Interviewer: The target is the KH-like domain of the GTPase Der from Wolinella succinogenes: RRIPTSILNKTIMEASARHPLPSDHGKIVRIYYATQYGVCPPQISLVMNRPNSLHFSYKRYVVNFLRDRFDFEGSPILIRARKRG

The starting antibody Fv, numbered sequentially along each chain, is: VH: EVQLVESGAEVKKPGSSVKVSCKASGDTSGVYKISWVRQAPGQGLEWMGGIVLVLGTTNYAQKFQGRVTITADESTSTAYMELSSLRSEDTAVYYCARKLPAIVTLGGTRYGGLVWGQGTTVTVSS VL: QSALTQPASVSGSLGQSVTISCTGSSSDVGNLKYFSWYQQHPGKAPNLMIYDTTRASGVSNRFSGSKSGNTASLTISGLQAEDEADYYCSSYTRSRQLVFGGGTKLTVL

Predicted structure:
Amino acid sequence: RRIPTSILNKTIMEASARHPLPSDHGKIVRIYYATQYGVCPPQISLVMNRPNSLHFSYKRYVVNFLRDRFDFEGSPILIRARKRG
Amino acid sequence: EVQLVESGAEVKKPGSSVKVSCKASGDTSGVYKISWVRQAPGQGLEWMGGIVLVLGTTNYAQKFQGRVTITADESTSTAYMELSSLRSEDTAVYYCARKLPAIVTLGGTRYGGLVWGQGTTVTVSS
Amino acid sequence: QSALTQPASVSGSLGQSVTISCTGSSSDVGNLKYFSWYQQHPGKAPNLMIYDTTRASGVSNRFSGSKSGNTASLTISGLQAEDEADYYCSSYTRSRQLVFGGGTKLTVL
Repeated sequence: RRIPTSILNKTIMEASARHPLPSDHGKIVRIYYATQYGVCPPQISLVMNRPNSLHFSYKRYVVNFLRDRFDFEGSPILIRARKRG
Repeated sequence: EVQLVESGAEVKKPGSSVKVSCKASGDTSGVYKISWVRQAPGQGLEWMGGIVLVLGTTNYAQKFQGRVTITADESTSTAYMELSSLRSEDTAVYYCARKLPAIVTLGGTRYGGLVWGQGTTVTVSS
Repeated sequence: QSALTQPASVSGSLGQSVTISCTGSSSDVGNLKYFSWYQQHPGKAPNLMIYDTTRASGVSNRFSGSKSGNTASLTISGLQAEDEADYYCSSYTRSRQLVFGGGTKLTVL
């Protein structure tokens, strides 16, 4: 149930490429990388430059993208944003 | 592009097993889920199960639980479906299909459909 | 009984339009949100025509998909002889079981 880190990051980068995060007052909002910090349910950290700009709708988008790729139906997927550092 | 090529036709006796292969060729970077669907002569399409290639996780149709085993070999980009305890009613064409990535947007998800291999005829007779 | 109900057959004349329906008929399907349409000629593998309401690559604009409530519809306009085939809809149950309708034989008159 743990996603290999390289596969997780490829998937997150594809998701963000298809629907870029909206800018925040003219500033680019970027996901640098993702890590899985838990299992059962899958618990994913998105390391970002502007974590407070990760809106609920984008979290839902990422969750739905992961469910499509990895068949996580029936489990919640927890997404949090963290600042680098 | 990606092509799915299945193994050749098989003739089997009741009580035996069959293992059908499905090799993905071309740019396989977008191939992440393989489904298996069968079609008995003159009948409709019946989903058997599927596999998430990079995780090896499977989901089986309830009807086939306990008789079907789906596996994959990432090094050869090949998925396998094995059906055991064959009966004459298992005579069918067995298709593999790759799932297109869903169209996922902020407003919702529109799941992609299946792109199919050529099918493998399996005949179960005494 | 199939969780997706299609008419067994439909027919139309050359140049006309036909519509094939696909209705969710069990609680496991719920509202149809995720469906696809496949065309199958005799002896051939199914070919993806529509996923949700989007035409698959290379599919003629004579084919269109729509949905309303628990019913998906495939419409084929300007019928041609080669449109004569079996057509299947598919969707997912809440437990992510893939299901197919029973199929519709289209006859072009």

Designer: All structures and binding effects here are model predictions, not laboratory measurements.

Interviewer: The first candidate is VH V52M/T105L with VL R94K. What do the original residues touch?

Designer: VH Val52 rests on the target's Phe70 and Asp71, VH Thr105 meets its His19, and VL Arg94 grazes its Glu73. The candidate is predicted to bind worse, so the starting design remains the baseline. No reliable pose emerges to explain why.

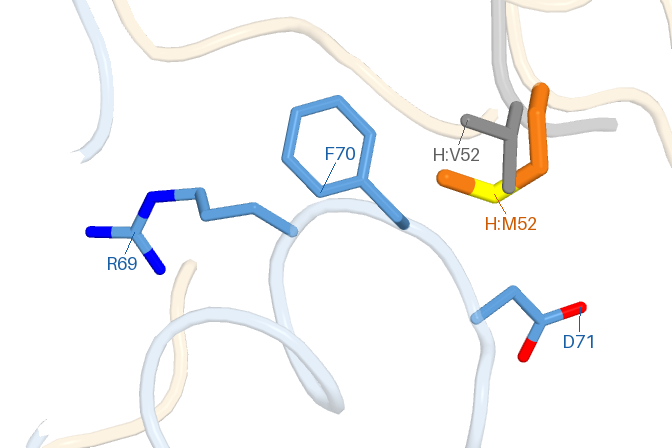
VH V52M beside target Arg69, Phe70 and Asp71, with the old side chain gray, the new one orange and target residues blue. These views use one predicted model apiece and draw its polar contacts as dashes; the text counts only contacts that most of the models share.

Interviewer: What about VH K99L/T109H?

Designer: VH Lys99 forms a salt bridge with target Asp68, while VH Thr109 brushes target Asn64. Predicted binding is reduced. The pose is uncertain, but leucine cannot pair with a carboxylate, so the missing charge may contribute.

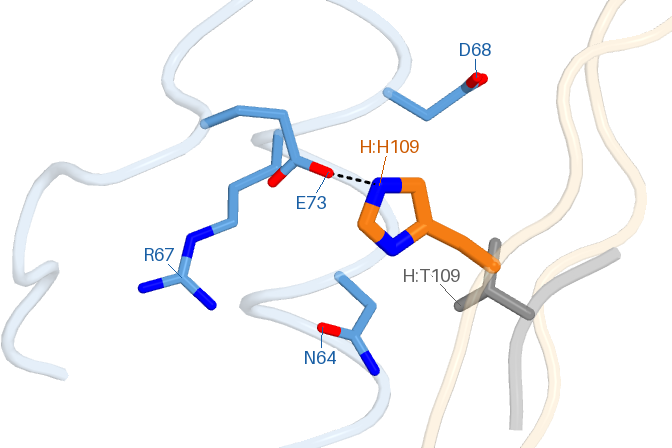
VH T109H near target Asn64, Arg67, Asp68 and Glu73.

Interviewer: And VH K33E/V52M/L55W?

Designer: VH Lys33 pairs with target Asp71, and VH Val52 and Leu55 together cover the target's Phe70 through Phe72. This is predicted to be strongly deleterious. Without a trustworthy pose, I can only suggest that glutamate repels the aspartate and the larger side chains crowd the surface.

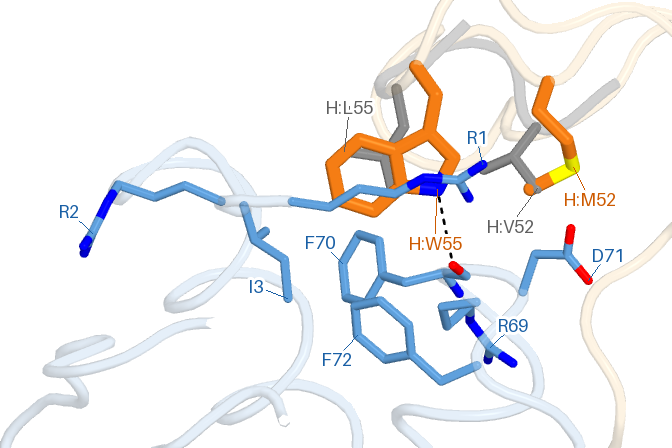
VH V52M/L55W near target Ile3, Phe70, Asp71 and Phe72.

Interviewer: How does VH K99H/V104M fare?

Designer: Besides the lysine that bridges to target Asp68, it replaces VH Val104, which nestles against the target's Tyr61, Asn64 and Phe65 and makes a backbone hydrogen bond to its His19. It is predicted to bind worse, with no dependable placement. Mostly uncharged histidine may substitute poorly for lysine, or methionine may be too long.

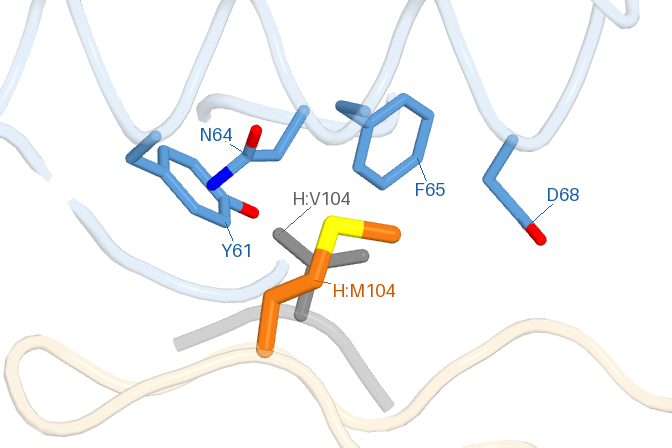
VH V104M beside target Tyr61, Asn64, Phe65 and Asp68.

Interviewer: What happens with VH P101Y/V104P/T109V?

Designer: That valine changes again, along with two lightly touching residues: VH Pro101 by target Arg18, Asp68 and Arg69, and VH Thr109 by target Asn64. Predicted binding is reduced, and the new contacts are unresolved. Removing one proline and adding another could reshape CDR-H3.

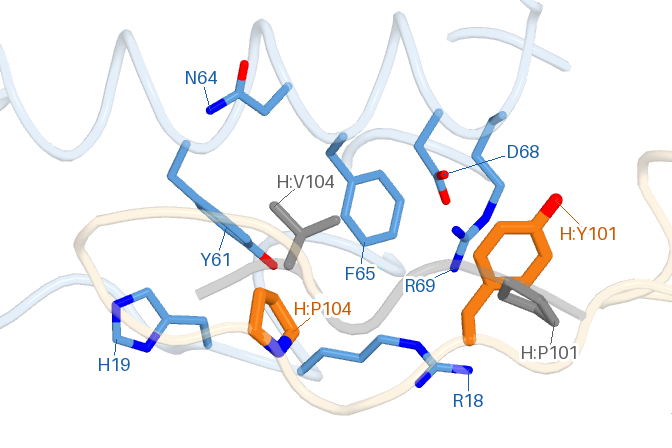
VH P101Y/V104P near target Arg18, Tyr61, Phe65 and Arg69.

Interviewer: What about VH G112T with VL F35V/R94S?

Designer: VH Gly112 and VL Phe35 have no stable target contact, and VL Arg94 only skims target Glu73. This candidate is predicted to bind better and becomes the baseline. None of the new residues holds onto the target, and VH Val104 loses its hydrogen bond to target His19, so the contacts do not explain the gain.

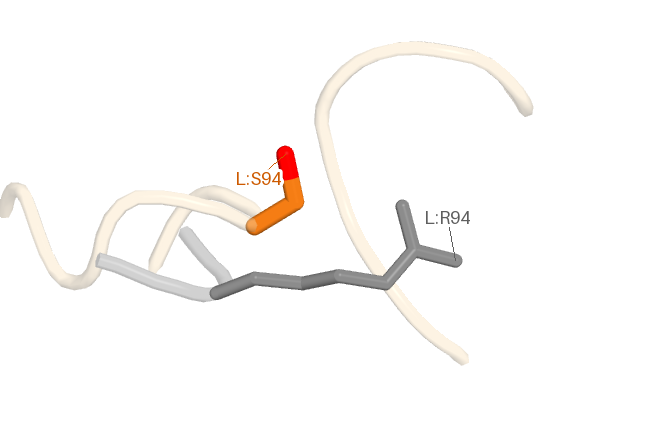
VL R94S, with the old binder overlaid on the new pose and no target residue close enough to draw.

Interviewer: From there, what does VH L55M/K99D do?

Designer: VH Leu55 now lies against target Ile3 and Phe70, and VH Lys99 still pairs with target Asp68. The mutations are predicted to be deleterious together. Methionine keeps leucine's partners and adds target Arg1, but the salt bridge disappears, and VH Lys33 stops packing against target Asp71. Reversing a charge near an acidic surface seems the likelier problem.

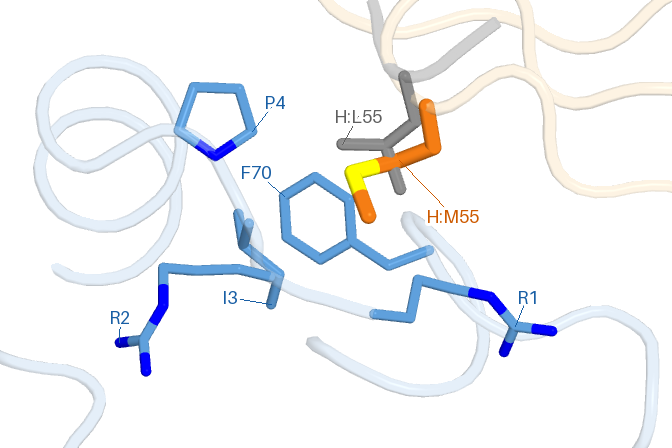
VH L55M near target Arg1, Ile3 and Phe70.

Interviewer: And VH K33D/V104W/L106S?

Designer: VH Lys33 bonds to target Asp71 and the Asp68 backbone. VH Val104 and Leu106 cover the target's helical face at Tyr58, Tyr61, Asn64 and Phe65. Predicted binding is greatly reduced, with no credible pose. Charge repulsion, tryptophan's bulk and the loss of leucine's hydrophobic surface could all contribute.

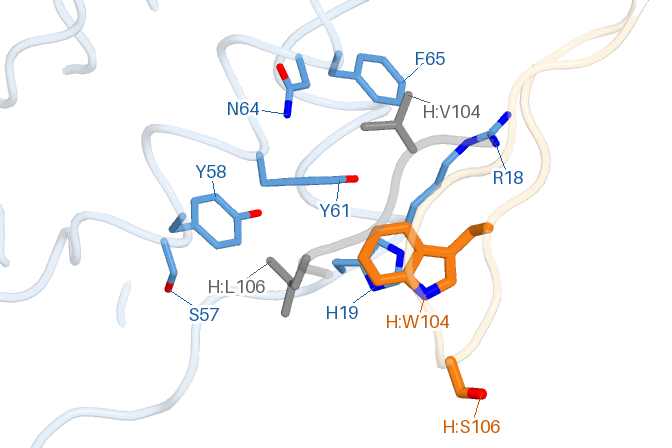
VH V104W/L106S laid onto the baseline pose, near target Tyr58, Tyr61, Asn64 and Phe65.

Interviewer: How about VH V54I/A102R?

Designer: VH Val54 touches target Ile7 and Phe70, while VH Ala102 sits against target Asp68 and hydrogen-bonds to it through the backbone. The candidate is predicted to bind far worse. Those contacts survive, and arginine even adds a salt bridge to target Glu73. VH Thr105 leaves target His19, but other contacts appear, so the size of the drop is unexplained.

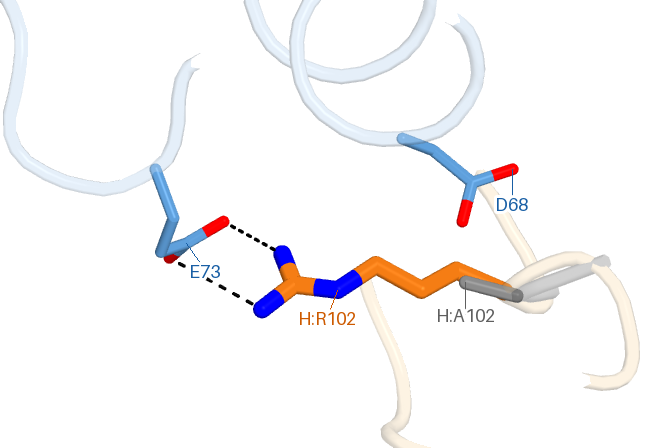
VH A102R beside target Asp68 and Glu73.

Interviewer: What comes of VH Y32V/Y111R?

Designer: VH Tyr32 hydrogen-bonds to target Asp68 and leans on it and Arg69, while VH Tyr111 hydrogen-bonds to target Glu73. Predicted binding is improved, and both mutations join the baseline. VH Arg111 makes a salt bridge with that glutamate. VH Val32 has no lasting contact, but VH Val31 now reaches target Arg69 and Phe70 as VH Val52 and Val54 leave the phenylalanine. VH Lys99 switches to target Asp71. Either the new charge pair or this rearrangement could be responsible.

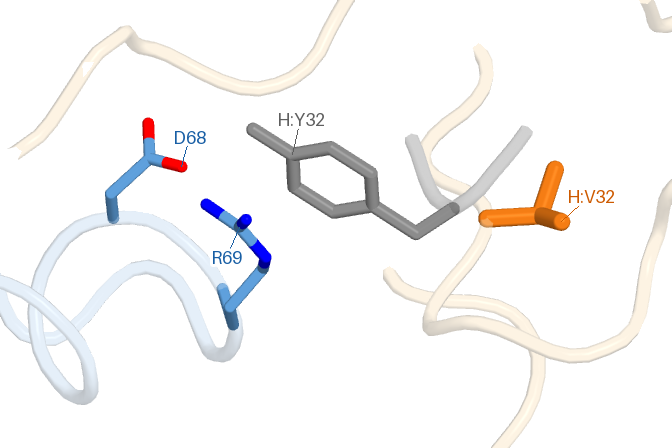
VH Y32V near target Asp68 and Arg69.

Interviewer: And VH V31I/T109V?

Designer: VH Val31 has those contacts with target Arg69 and Phe70, while VH Thr109 hardly reaches target Asn64. The pair is predicted to be beneficial and is carried forward. Isoleucine keeps the same partners, and VH Val109 settles against the asparagine. Snugger packing is a plausible reason, though neither mutation is isolated.

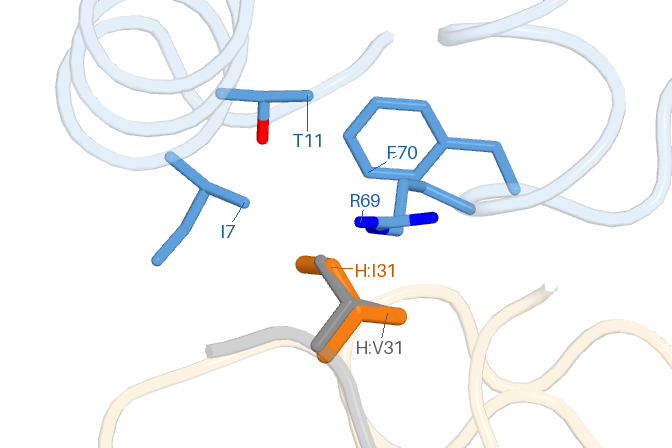
VH V31I near target Ile7, Thr11, Arg69 and Phe70.

Interviewer: What does VH T57R/K99R change?

Designer: VH Thr57 touches target Arg1, and VH Lys99 pairs with target Asp71. Predicted binding is essentially unchanged, so the baseline stays. VH Arg57 hydrogen-bonds to the target backbone at Phe70 and Asp71, and VH Arg99 bridges to target Asp68. However, VH Ile31 loses its packing, so gains and losses may cancel.

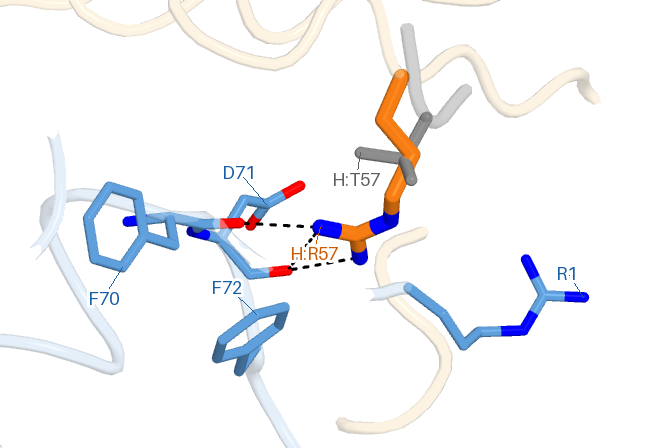
VH T57R beside target Arg1, Phe70, Asp71 and Phe72.

Interviewer: What about VH K33A with VL R96V?

Designer: VH Lys33 forms salt bridges with target Asp68 and Asp71, as VL Arg96 does with target Glu73. Predicted binding is sharply reduced. Both replacements only graze the target, and the pose shifts. These charge pairs probably help anchor the antibody, though their separate contributions are unknown.

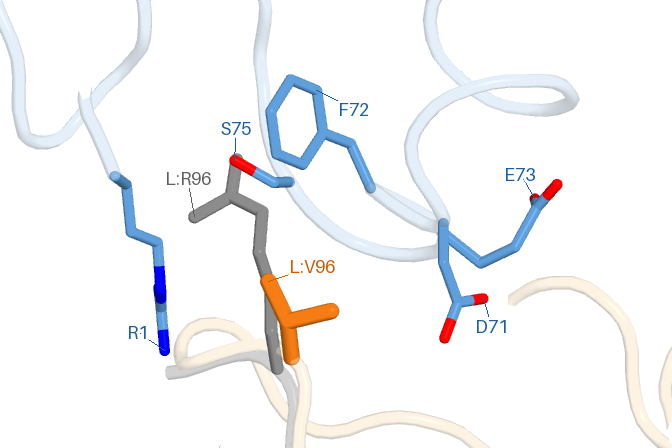
VL R96V near target Asp71, Phe72 and Glu73, with the old binder overlaid on the new pose.

Interviewer: And VH K99R with VL T54E?

Designer: The lysine's partner is target Asp71, while VL Thr54 has no consistent one. This is predicted to be about neutral and is not kept. VL Glu54 stays unengaged, VH Arg99 again pairs with target Asp68, and VH Ile31 again loses its packing. Either positive side chain seems acceptable at VH position 99.

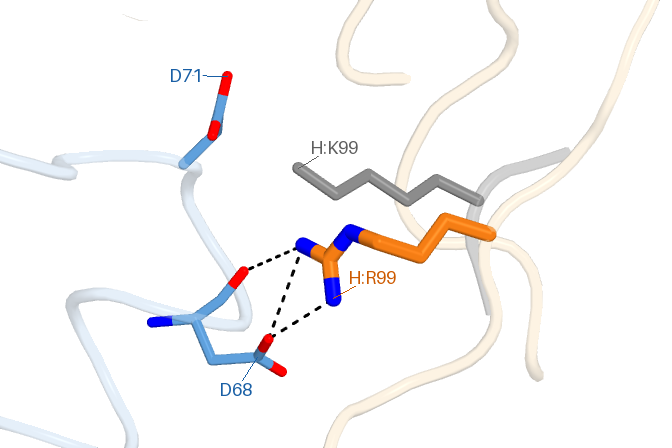
VH K99R beside target Asp68 and Asp71.

Interviewer: How does VH V104F/V109L do?

Designer: VH Val104 fits against target Tyr61, Asn64 and Phe65, and VH Val109 shares the asparagine. The candidate is predicted to bind much worse. Leucine keeps its contact, but VH Phe104 meets target His19 and Tyr61 in a shifted pose, and VH Lys33 releases target Asp68. The added bulk may prevent proper seating on the helix.

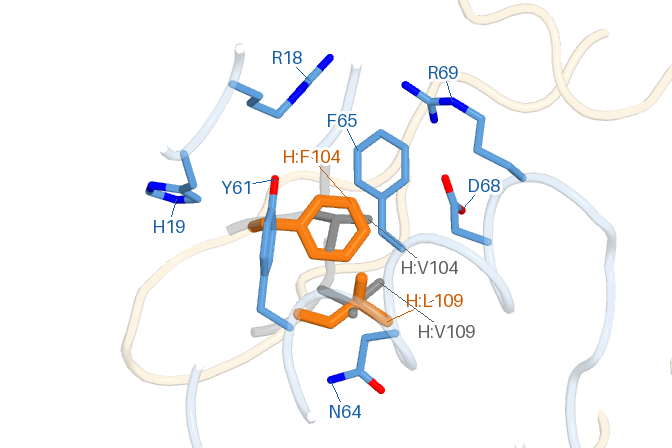
VH V104F/V109L near target His19, Tyr61, Asn64 and Phe65.

Interviewer: What about VH S29D/V109A?

Designer: VH Ser29 just brushes target Lys10, and VH Val109 rests on target Asn64. Together the mutations are predicted to be strongly deleterious. Alanine retains the contact, but VH Ala102 loses a backbone hydrogen bond to target Arg69, and VH Thr105 leaves target His19. VH Asp29 lies near target Glu14, so repulsion or a less supported CDR-H3 could be involved.

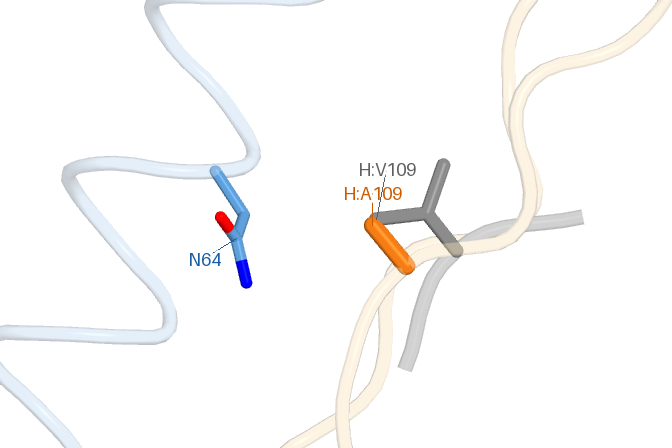
VH V109A beside target Asn64.

Interviewer: And VH S29Y/V54L?

Designer: That serine near target Lys10 changes alongside VH Val54, which touches target Pro4 and Ile7. Predicted binding is reduced. Tyrosine gains a hydrogen bond to target Glu14, but leucine keeps only the isoleucine contact. VH Lys33 and Ala102 also lose bonds to target Asp68 and Arg69 respectively, which may outweigh the gain at the edge.

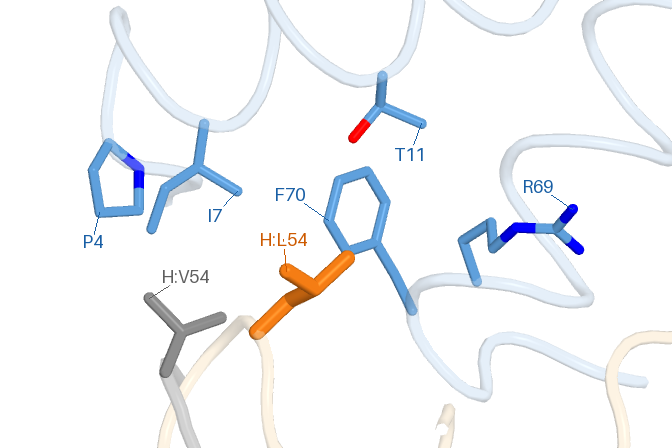
VH V54L near target Pro4, Ile7 and Phe70.

Interviewer: What happens with VH I31W/V104A/R111K?

Designer: VH Ile31 contacts target Arg69 and Phe70, VH Val104 meets target Tyr61, Asn64 and Phe65, and VH Arg111 pairs with target Glu73. This candidate is predicted to bind far worse. Lysine preserves the salt bridge, but tryptophan finds no stable contact and alanine no longer reaches the asparagine. Lost packing is a likely contributor.

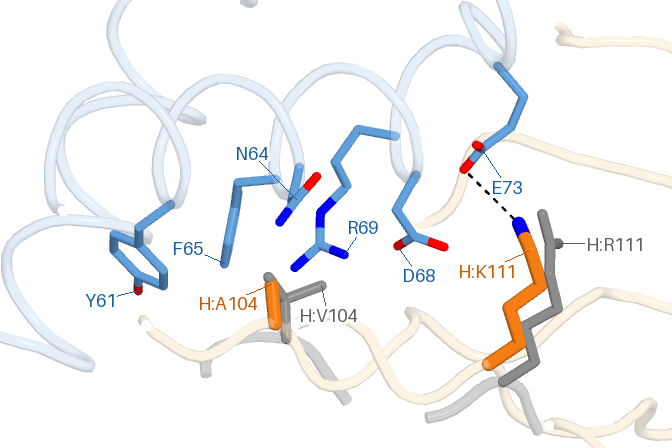
VH V104A/R111K near target Tyr61, Asn64, Phe65 and Glu73.

Interviewer: Which design comes out best overall?

Designer: The one carrying VH V31I/Y32V/T109V/Y111R/G112T and VL F35V/R94S. It is predicted to bind far better than the start, with moderate confidence in the modelled interface. Its sequence is: VH: EVQLVESGAEVKKPGSSVKVSCKASGDTSGIVKISWVRQAPGQGLEWMGGIVLVLGTTNYAQKFQGRVTITADESTSTAYMELSSLRSEDTAVYYCARKLPAIVTLGGVRRTGLVWGQGTTVTVSS VL: QSALTQPASVSGSLGQSVTISCTGSSSDVGNLKYVSWYQQHPGKAPNLMIYDTTRASGVSNRFSGSKSGNTASLTISGLQAEDEADYYCSSYTSSRQLVFGGGTKLTVL

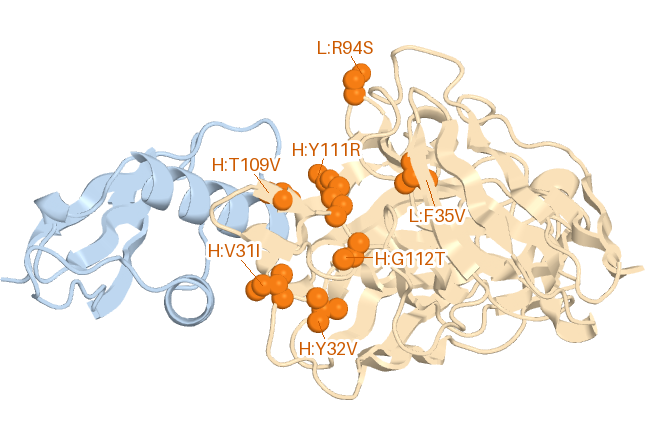
The final complex, with the target pale blue, the binder pale orange and side chains that differ from the start as orange spheres.

Interviewer: So what does this target want from a binder?

Designer: The predictions favor positive side chains facing the target's Asp68, Asp71 and Glu73, supplied by VH Lys33, lysine or arginine at VH position 99, VH Arg111 and VL Arg96.

They also favor modestly sized aliphatic residues around those charges. VH Val104, Leu106 and Val109 cover the target helix from Tyr58 to Phe65, while small VH Ala102 brings its backbone to target Asp68 and Arg69. VH Ile31 lies on target Arg69 and Phe70, VH Val54 on target Pro4 and Ile7, and VH Leu55 on target Ile3, Phe70 and Phe72.

Because the mutations come in groups, each preference is an inference. Still, the predictions argue against removing or reversing the charge at VH positions 33 and 99, and against making the VH valines at 104 and 109 larger or smaller. An extra hydrogen bond or salt bridge does not guarantee better predicted binding, so weigh it against what the rest of the interface gives up.